# Refining a minibinder against a Streptomyces helix-turn-helix protein

The target was a helix-turn-helix domain containing protein from Streptomyces acidiscabies, possibly just one domain of it. Its binding site was mostly helical, mixing hydrophobic patches with polar and charged side chains.

Target sequence: MTLDQVARQAGVGIGTLYRHFPSREALVEALYREEVEQLCASVDTLLAQLRPDLALRSWMDHFADYVEAKREMGDALRALIDTGVVTAATSRERLAGALRHLLAAGAADGTLRADLRAEDMVTAVVGMVSATAIAGGREQLGRLFDLMLDAARGRVGEHGT

Starting minibinder, 92 residues: SENERALWRANSFMKVLLDAYEAVQRDRRAARARGASEEEMEEIEEDLRGLKKLLKKMRKERKRLEKAIEDDPDDPNAQIHLKIFRPYNKGM

The predicted pose of the binder on its target:
Amino acid sequence: MTLDQVARQAGVGIGTLYRHFPSREALVEALYREEVEQLCASVDTLLAQLRPDLALRSWMDHFADYVEAKREMGDALRALIDTGVVTAATSRERLAGALRHLLAAGAADGTLRADLRAEDMVTAVVGMVSATAIAGGREQLGRLFDLMLDAARGRVGEHGT
Amino acid sequence: SENERALWRANSFMKVLLDAYEAVQRDRRAARARGASEEEMEEIEEDLRGLKKLLKKMRKERKRLEKAIEDDPDDPNAQIHLKIFRPYNKGM
Repeated sequence: MTLDQVARQAGVGIGTLYRHFPSREALVEALYREEVEQLCASVDTLLAQLRPDLALRSWMDHFADYVEAKREMGDALRALIDTGVVTAATSRERLAGALRHLLAAGAADGTLRADLRAEDMVTAVVGMVSATAIAGGREQLGRLFDLMLDAARGRVGEHGT
Repeated sequence: SENERALWRANSFMKVLLDAYEAVQRDRRAARARGASEEEMEEIEEDLRGLKKLLKKMRKERKRLEKAIEDDPDDPNAQIHLKIFRPYNKGM
């Protein structure tokens, strides 16, 4: 959802939004920060409802929505990174930290490989979203996430210890 | 699903709007303490009214999306995602 879509969905003039936010970039920063917080908070909720392997698969869909929303913010987000207001590294660290918790739960109950790195998973999801935005869309992305889950369950890693 | 993505984004937007509303309330208190002009005070009140209207519209849209998700029992991922949003939505 773009900023213009957000304003139109609210059915109120964008001027009210900008009177409170000193710039388009400030609004984008606030939304970006909140989406990262929602994504991090979702891990505990998913683990309360699902086995860790299924929680991981569901979390991938949420993470894809986050990555797509970030891409739709394009120029505004790039400006925030250039000015140092938002750093991509900080957000990835927070997301990797939350994912690390999920992966540890899966390793402990045997539903996920013990040798998974959260940073690799973040990189893989970002890469898959970028690649499928060009060619295959969300349907292909879903098939790739299914393959990734199969690999994350993989008995090969369990045998390698 | 599209309803799950829309709900996720609506929650983010509502939290940002609530933070904005609280910030403008702080501005109102500060402006009153400074003895700000009647014109400045009215602008602040108009911003509060606009933000409150936006929040009311977004709460209504959130409820519509939640009901649409609840009414689809054949999508268990959607039901789980709804539970994610409910704890996050407390106080909004």

Every structure and binding verdict here was computed rather than measured. Each variant was built on and compared with the best design so far, called the reference.

## 1. L to I at position 51

Binder L51, in helix 2, only grazed target T16. When isoleucine was introduced, the predicted verdict for binding was essentially no change. I51 made no lasting contact, so the altered branching probably mattered little. The starting design remained the reference.

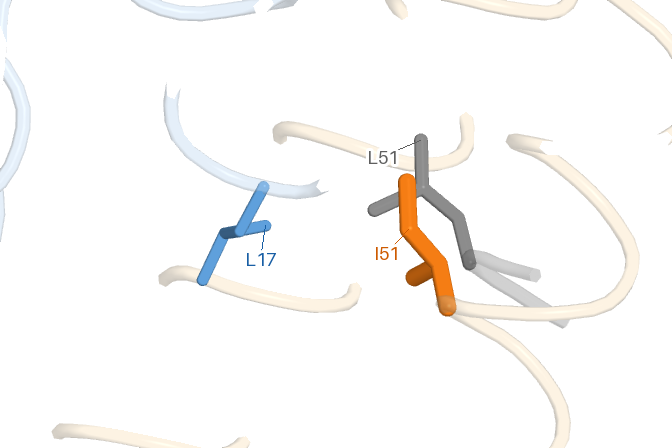
L to I at position 51 near target L17, with the old side chain gray, the new one orange and the target's residues blue. Throughout, dashed lines are the polar contacts of just the one model drawn; the text counts only contacts that most of the models share.

## 2. A to N at position 23

Binder A23, in helix 1, had no stable contact with the target. Introducing asparagine kept predicted affinity about level. N23 found no partner either, which may explain the indifference, and it was not retained.

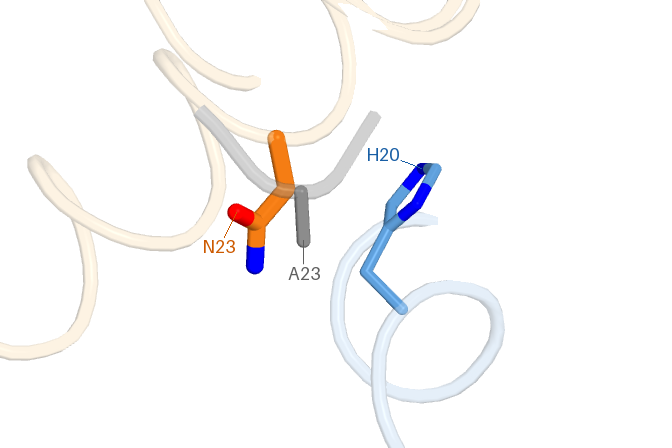
A to N at position 23, near target H20.

## 3. W to T at position 8, R to V at 9, S to W at 12

In binder helix 1, W8 lay against target E35, Q38, L39 and H62, with a backbone hydrogen bond to Q38. R9 brushed target M1, E35 and A69, while S12 touched target E34 and hydrogen-bonded to Q38.

The substitutions left the predicted hold on the target looser, and were discarded. No reliable pose emerged. Removing one bulky ring and adding another a turn away may have spoiled the fit, but no single substitution could be blamed.

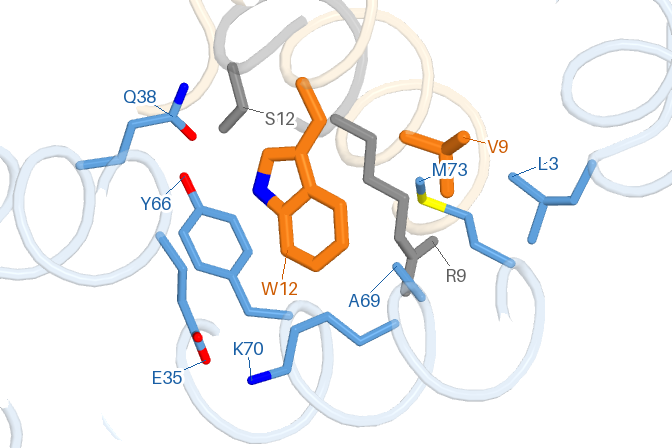
S to W at position 12 and R to V at 9, near target E35, Q38, Y66 and A69.

## 4. W to R at position 8, S to A at 12, L to M at 54

Binder W8 and S12 both engaged target Q38, while L54, in helix 2, rested on target A10 and V12. Here the substitutions kept predicted binding roughly steady, and the reference stood.

R8 only skimmed target Q38 and D65. A12 still touched target E34 but lacked the hydroxyl that had bonded to Q38. M54 reached target V6, A7, V12 and L17, so gains there may have offset losses in helix 1.

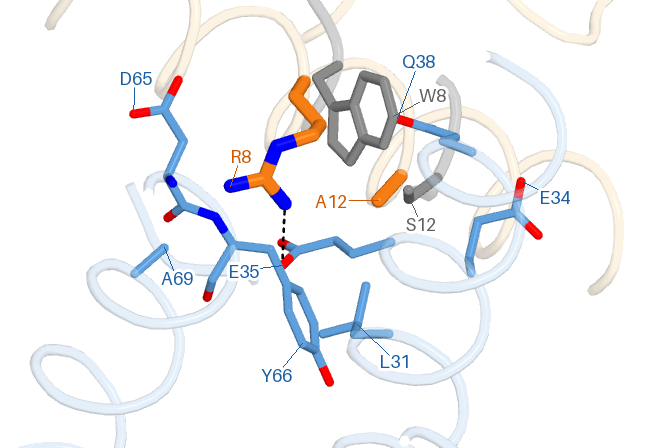
W to R at position 8 and S to A at 12, near target E34, E35, Q38 and D65.

## 5. F to Q at position 13

Binder F13, in helix 1, sat among target V6, L17 and L31. Glutamine was modeled in its place and appeared to enhance binding, so this variant became the reference.

Q13 hydrogen-bonded to the backbone of target M1 and leaned on target L3. Binder W8 and S12 also gained hydrogen bonds to target E35, although binder I84 lost some packing. The amide probably supplied a directional anchor that a phenyl ring could not.

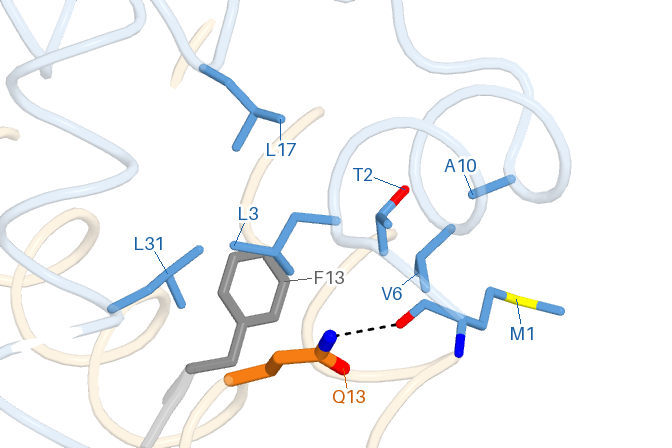
F to Q at position 13, among target M1, L3, V6, L17 and L31.

## 6. I to R at position 84

Binder I84, in helix 3, contacted target T45, L46, Q49 and L50. With arginine introduced, the computed verdict was impaired binding, and isoleucine stayed.

R84 hydrogen-bonded to target H62 and formed a salt bridge with target D65, but binder H81 lost its contacts with target S58. The new polar links apparently did not repay the loss of compact hydrophobic packing.

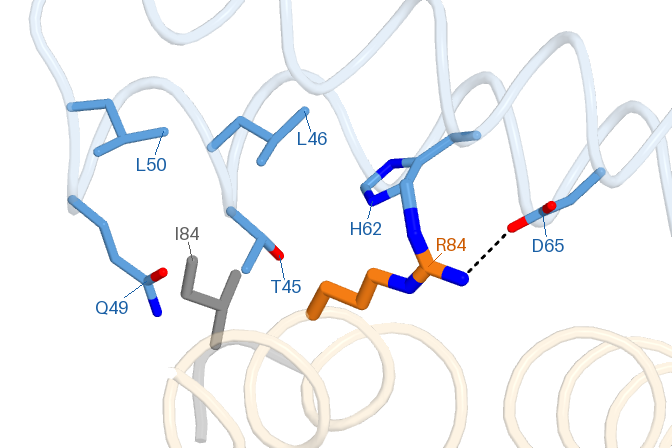
I to R at position 84, with target T45, L46, H62 and D65.

## 7. W to Y at position 8, G to A at 50, Y to F at 88

Binder W8 hydrogen-bonded to target E35 and touched target Q38, L39, H62 and D65. G50, in helix 2, grazed target V12, and Y88, in helix 3, had no consistent partner in this reference.

Introducing the three substitutions lowered predicted affinity sharply, and none was kept. The binder could not be placed with confidence, so contacts offered no explanation and the individual effects remained unknown.

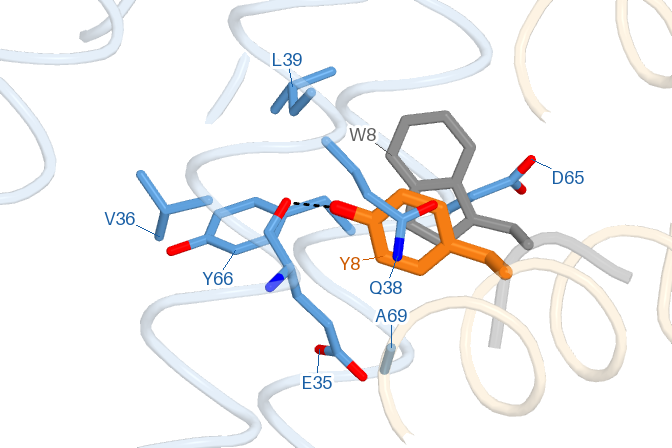
W to Y at position 8, near target E35, Q38, L39 and D65.

## 8. L to M at position 54

Binder L54 now lay against target V6, A7 and V12. Methionine alone left the predicted hold tighter and was carried forward.

M54 touched the same residues, while binder S12 replaced V16 against target E34. The partners did not explain the gain, but a flexible, unbranched side chain may have fitted this hydrophobic patch more closely.

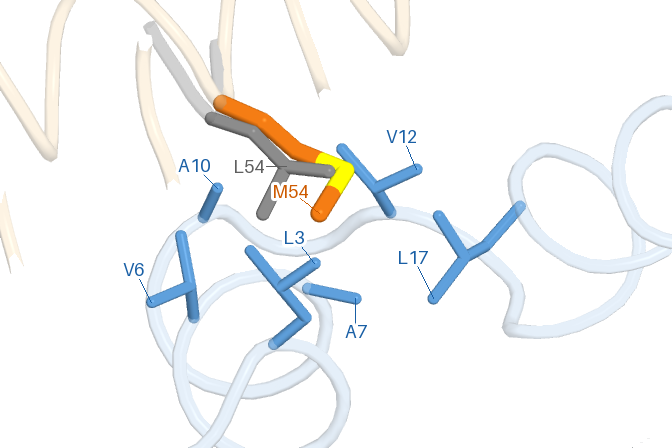
L to M at position 54, against target V6, A7 and V12.

## 9. K to D at position 15

Binder K15, in helix 1, rested against target E34. Here aspartate lowered predicted binding, so lysine stayed.

D15 still touched target E34, but now put one negative charge beside another. Repulsion was the likely cost, and a new salt bridge between binder E43 and target R19 did not rescue the variant.

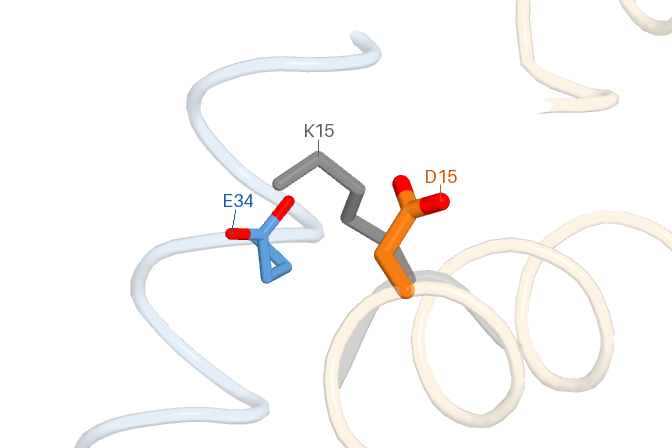
K to D at position 15, beside target E34.

## 10. K to V at position 57

Binder K57, in helix 2, contacted target V6 and Q9. Valine was modeled there and appeared to strengthen binding, giving a new reference.

V57 kept both partners and added target A10. A compact nonpolar side chain plausibly suited this largely hydrophobic surface better than lysine. Elsewhere, binder N11 gained a hydrogen bond to target Q38, and binder L17 and I80 met target L17 and L50, respectively.

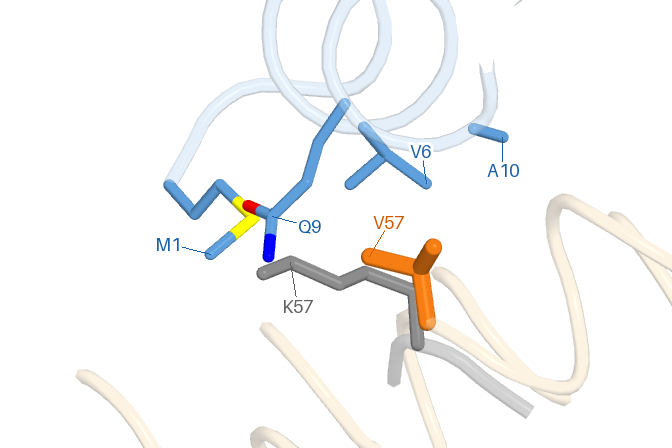
K to V at position 57, with target V6, Q9 and A10.

## 11. D to Y at position 19

Binder D19, in helix 1, sat close to the like charge of target E34. When tyrosine was introduced, the predicted verdict was impairment, and the reference stood.

Y19 touched target L27 and A30 and hydrogen-bonded to E34. However, binder W8, N11 and S12 all lost hydrogen bonds to target Q38. Accommodating the ring probably shifted the helix, trading a network for a local gain.

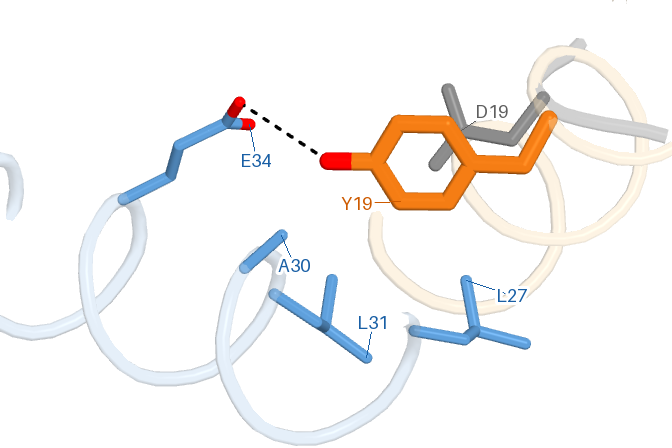
D to Y at position 19 near target L27, A30 and E34, with the old binder laid onto the new pose.

## 12. I to V at position 84

In this reference, binder I84 touched target S42, T45 and H62. Introducing valine kept predicted affinity about the same, so the reference was unchanged.

V84 met target S42, T45 and L46, while binder K83 lost its hydrogen bond to target Q49. Unlike arginine, the smaller branched residue seemed to preserve enough of the local packing.

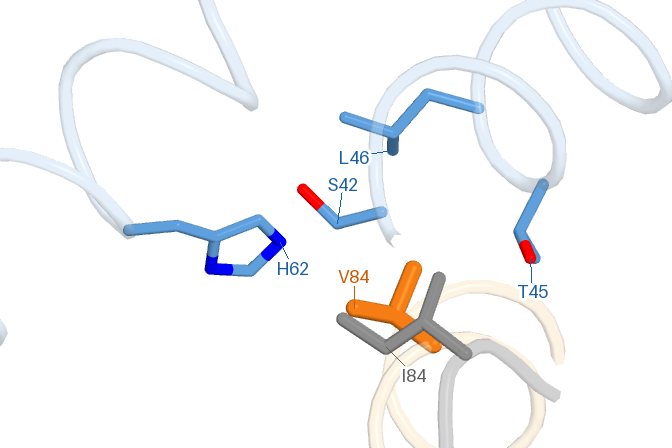
I to V at position 84, with target S42, T45, L46 and H62.

## 13. W to M at position 8

Binder W8 lay against target Q38, L39, S42 and H62, with a backbone hydrogen bond to Q38. Methionine left the predicted hold much as it was, and the reference stood.

M8 kept that bond and contacted target Q38, D65 and Y66, while binder S12 gained a hydrogen bond to the backbone of target E35. An aromatic ring therefore seemed dispensable here.

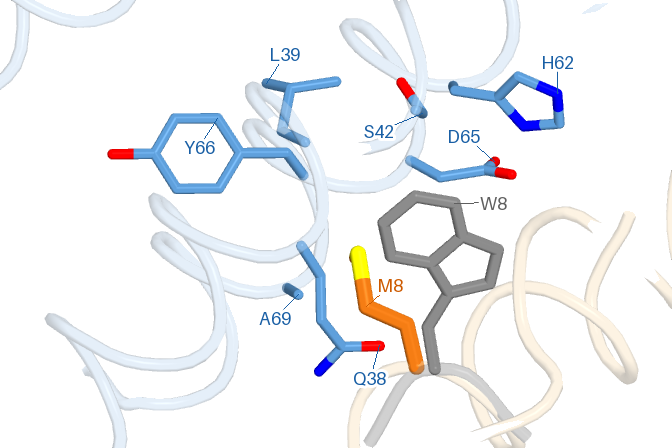
W to M at position 8, near target Q38, H62, D65 and Y66.

## 14. M to L at position 54

Binder M54 covered target V6, A7 and V12. Here restoring leucine lowered predicted binding, so methionine stayed.

L54 had the same partners, leaving the cause unresolved. Still, the reversal agreed with variant 8 and suggested a preference for methionine's shape or flexibility.

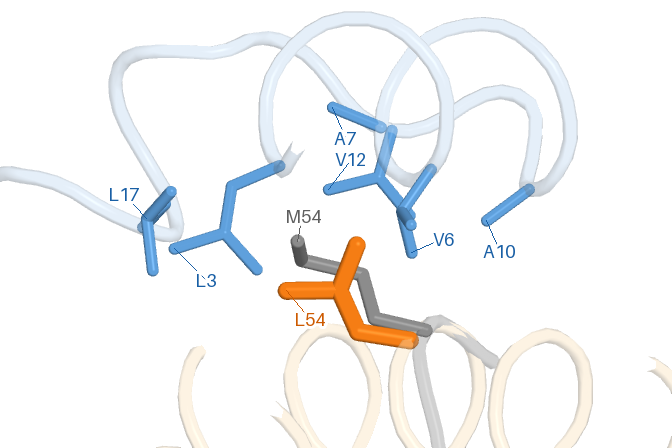
M to L at position 54, against target V6, A7 and V12.

## 15. W to M at position 8, I to V at 84, P to D at 87

Binder W8 contacted target Q38, L39, S42 and H62, and I84 touched target S42, T45 and H62. P87, in helix 3, had no stable partner. Modeled together, the substitutions appeared to enhance binding, and all three entered the reference.

M8 met target E35 and Y66 and kept the backbone bond to Q38. V84 rested on target S42, T45 and L46, and D87 hydrogen-bonded to target T45. The first two substitutions had been neutral separately, so the new bond or the removal of a helix-straining proline may have helped. Position 87 was never changed alone, however, and the gain could have required the combination.

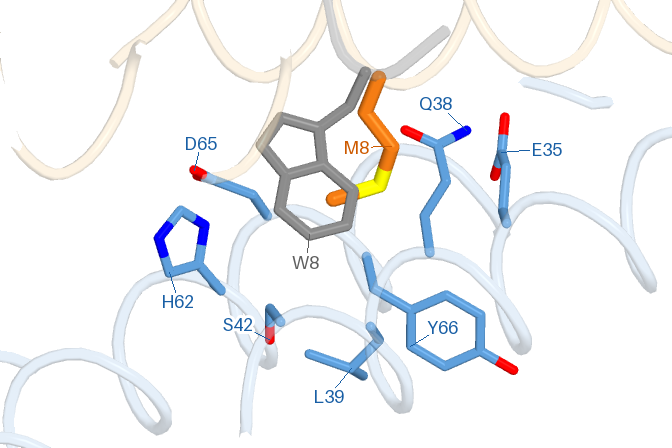
W to M at position 8, near target E35, Q38 and Y66.

## 16. R to H at position 5

Binder R5, in helix 1, touched target E68 and A69 and formed salt bridges with E68 and E72. With histidine introduced, the computed verdict was no appreciable change, and arginine stayed.

H5 contacted target D65 and A69 and hydrogen-bonded to the D65 backbone, perhaps making up for the lost salt bridges.

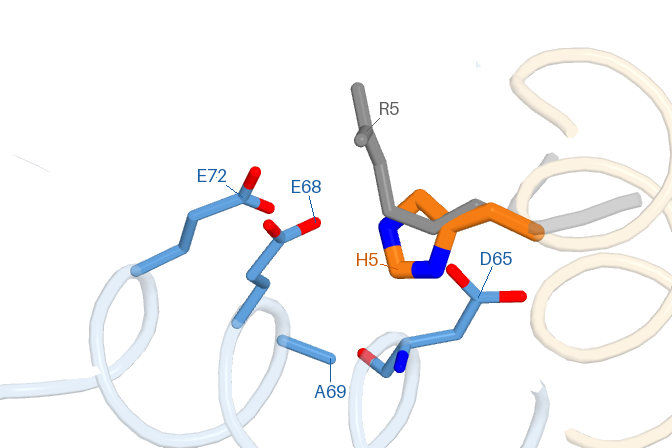
R to H at position 5, with target D65, E68, A69 and E72.

## The resulting design

Variant 15 was the best overall, with a confidently modeled interface and far better predicted binding than the start. It carried M8, Q13, M54, V57, V84 and D87.

Final sequence: SENERALMRANSQMKVLLDAYEAVQRDRRAARARGASEEEMEEIEEDLRGLKKMLKVMRKERKRLEKAIEDDPDDPNAQIHLKVFRDYNKGM

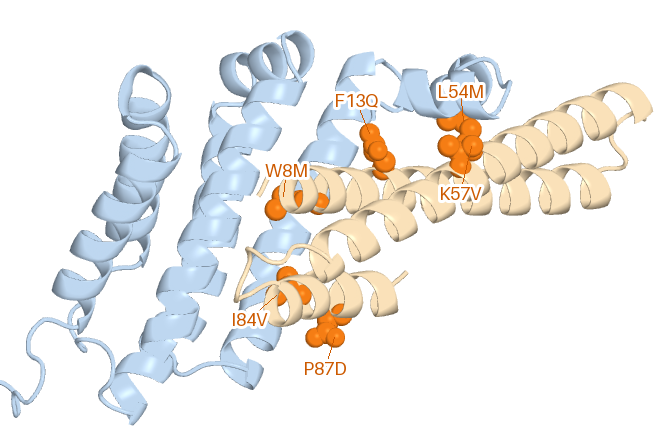
The final complex, with the target pale blue, the binder pale orange and side chains that differ from the start as orange spheres.

## What this target wants from a binder

In binder helix 1, the predictions favored glutamine at position 13, reaching the backbone of target M1, and hydrogen bonds from positions 8, 11 and 12 to target Q38. Position 8 accepted tryptophan or methionine, and position 5 arginine or histidine.

In helix 2, they favored flexible methionine at 54 and compact valine at 57 over the hydrophobic patch of target V6, A7, A10 and V12. In helix 3, they favored isoleucine or valine at 84 near target T45, with aspartate at 87 supported only in combination.

The predictions argued against a negative charge at binder position 15 beside target E34, arginine at 84, and a bulky ring at 19. New polar contacts were not enough when existing packing or the hydrogen bonds around target Q38 were lost.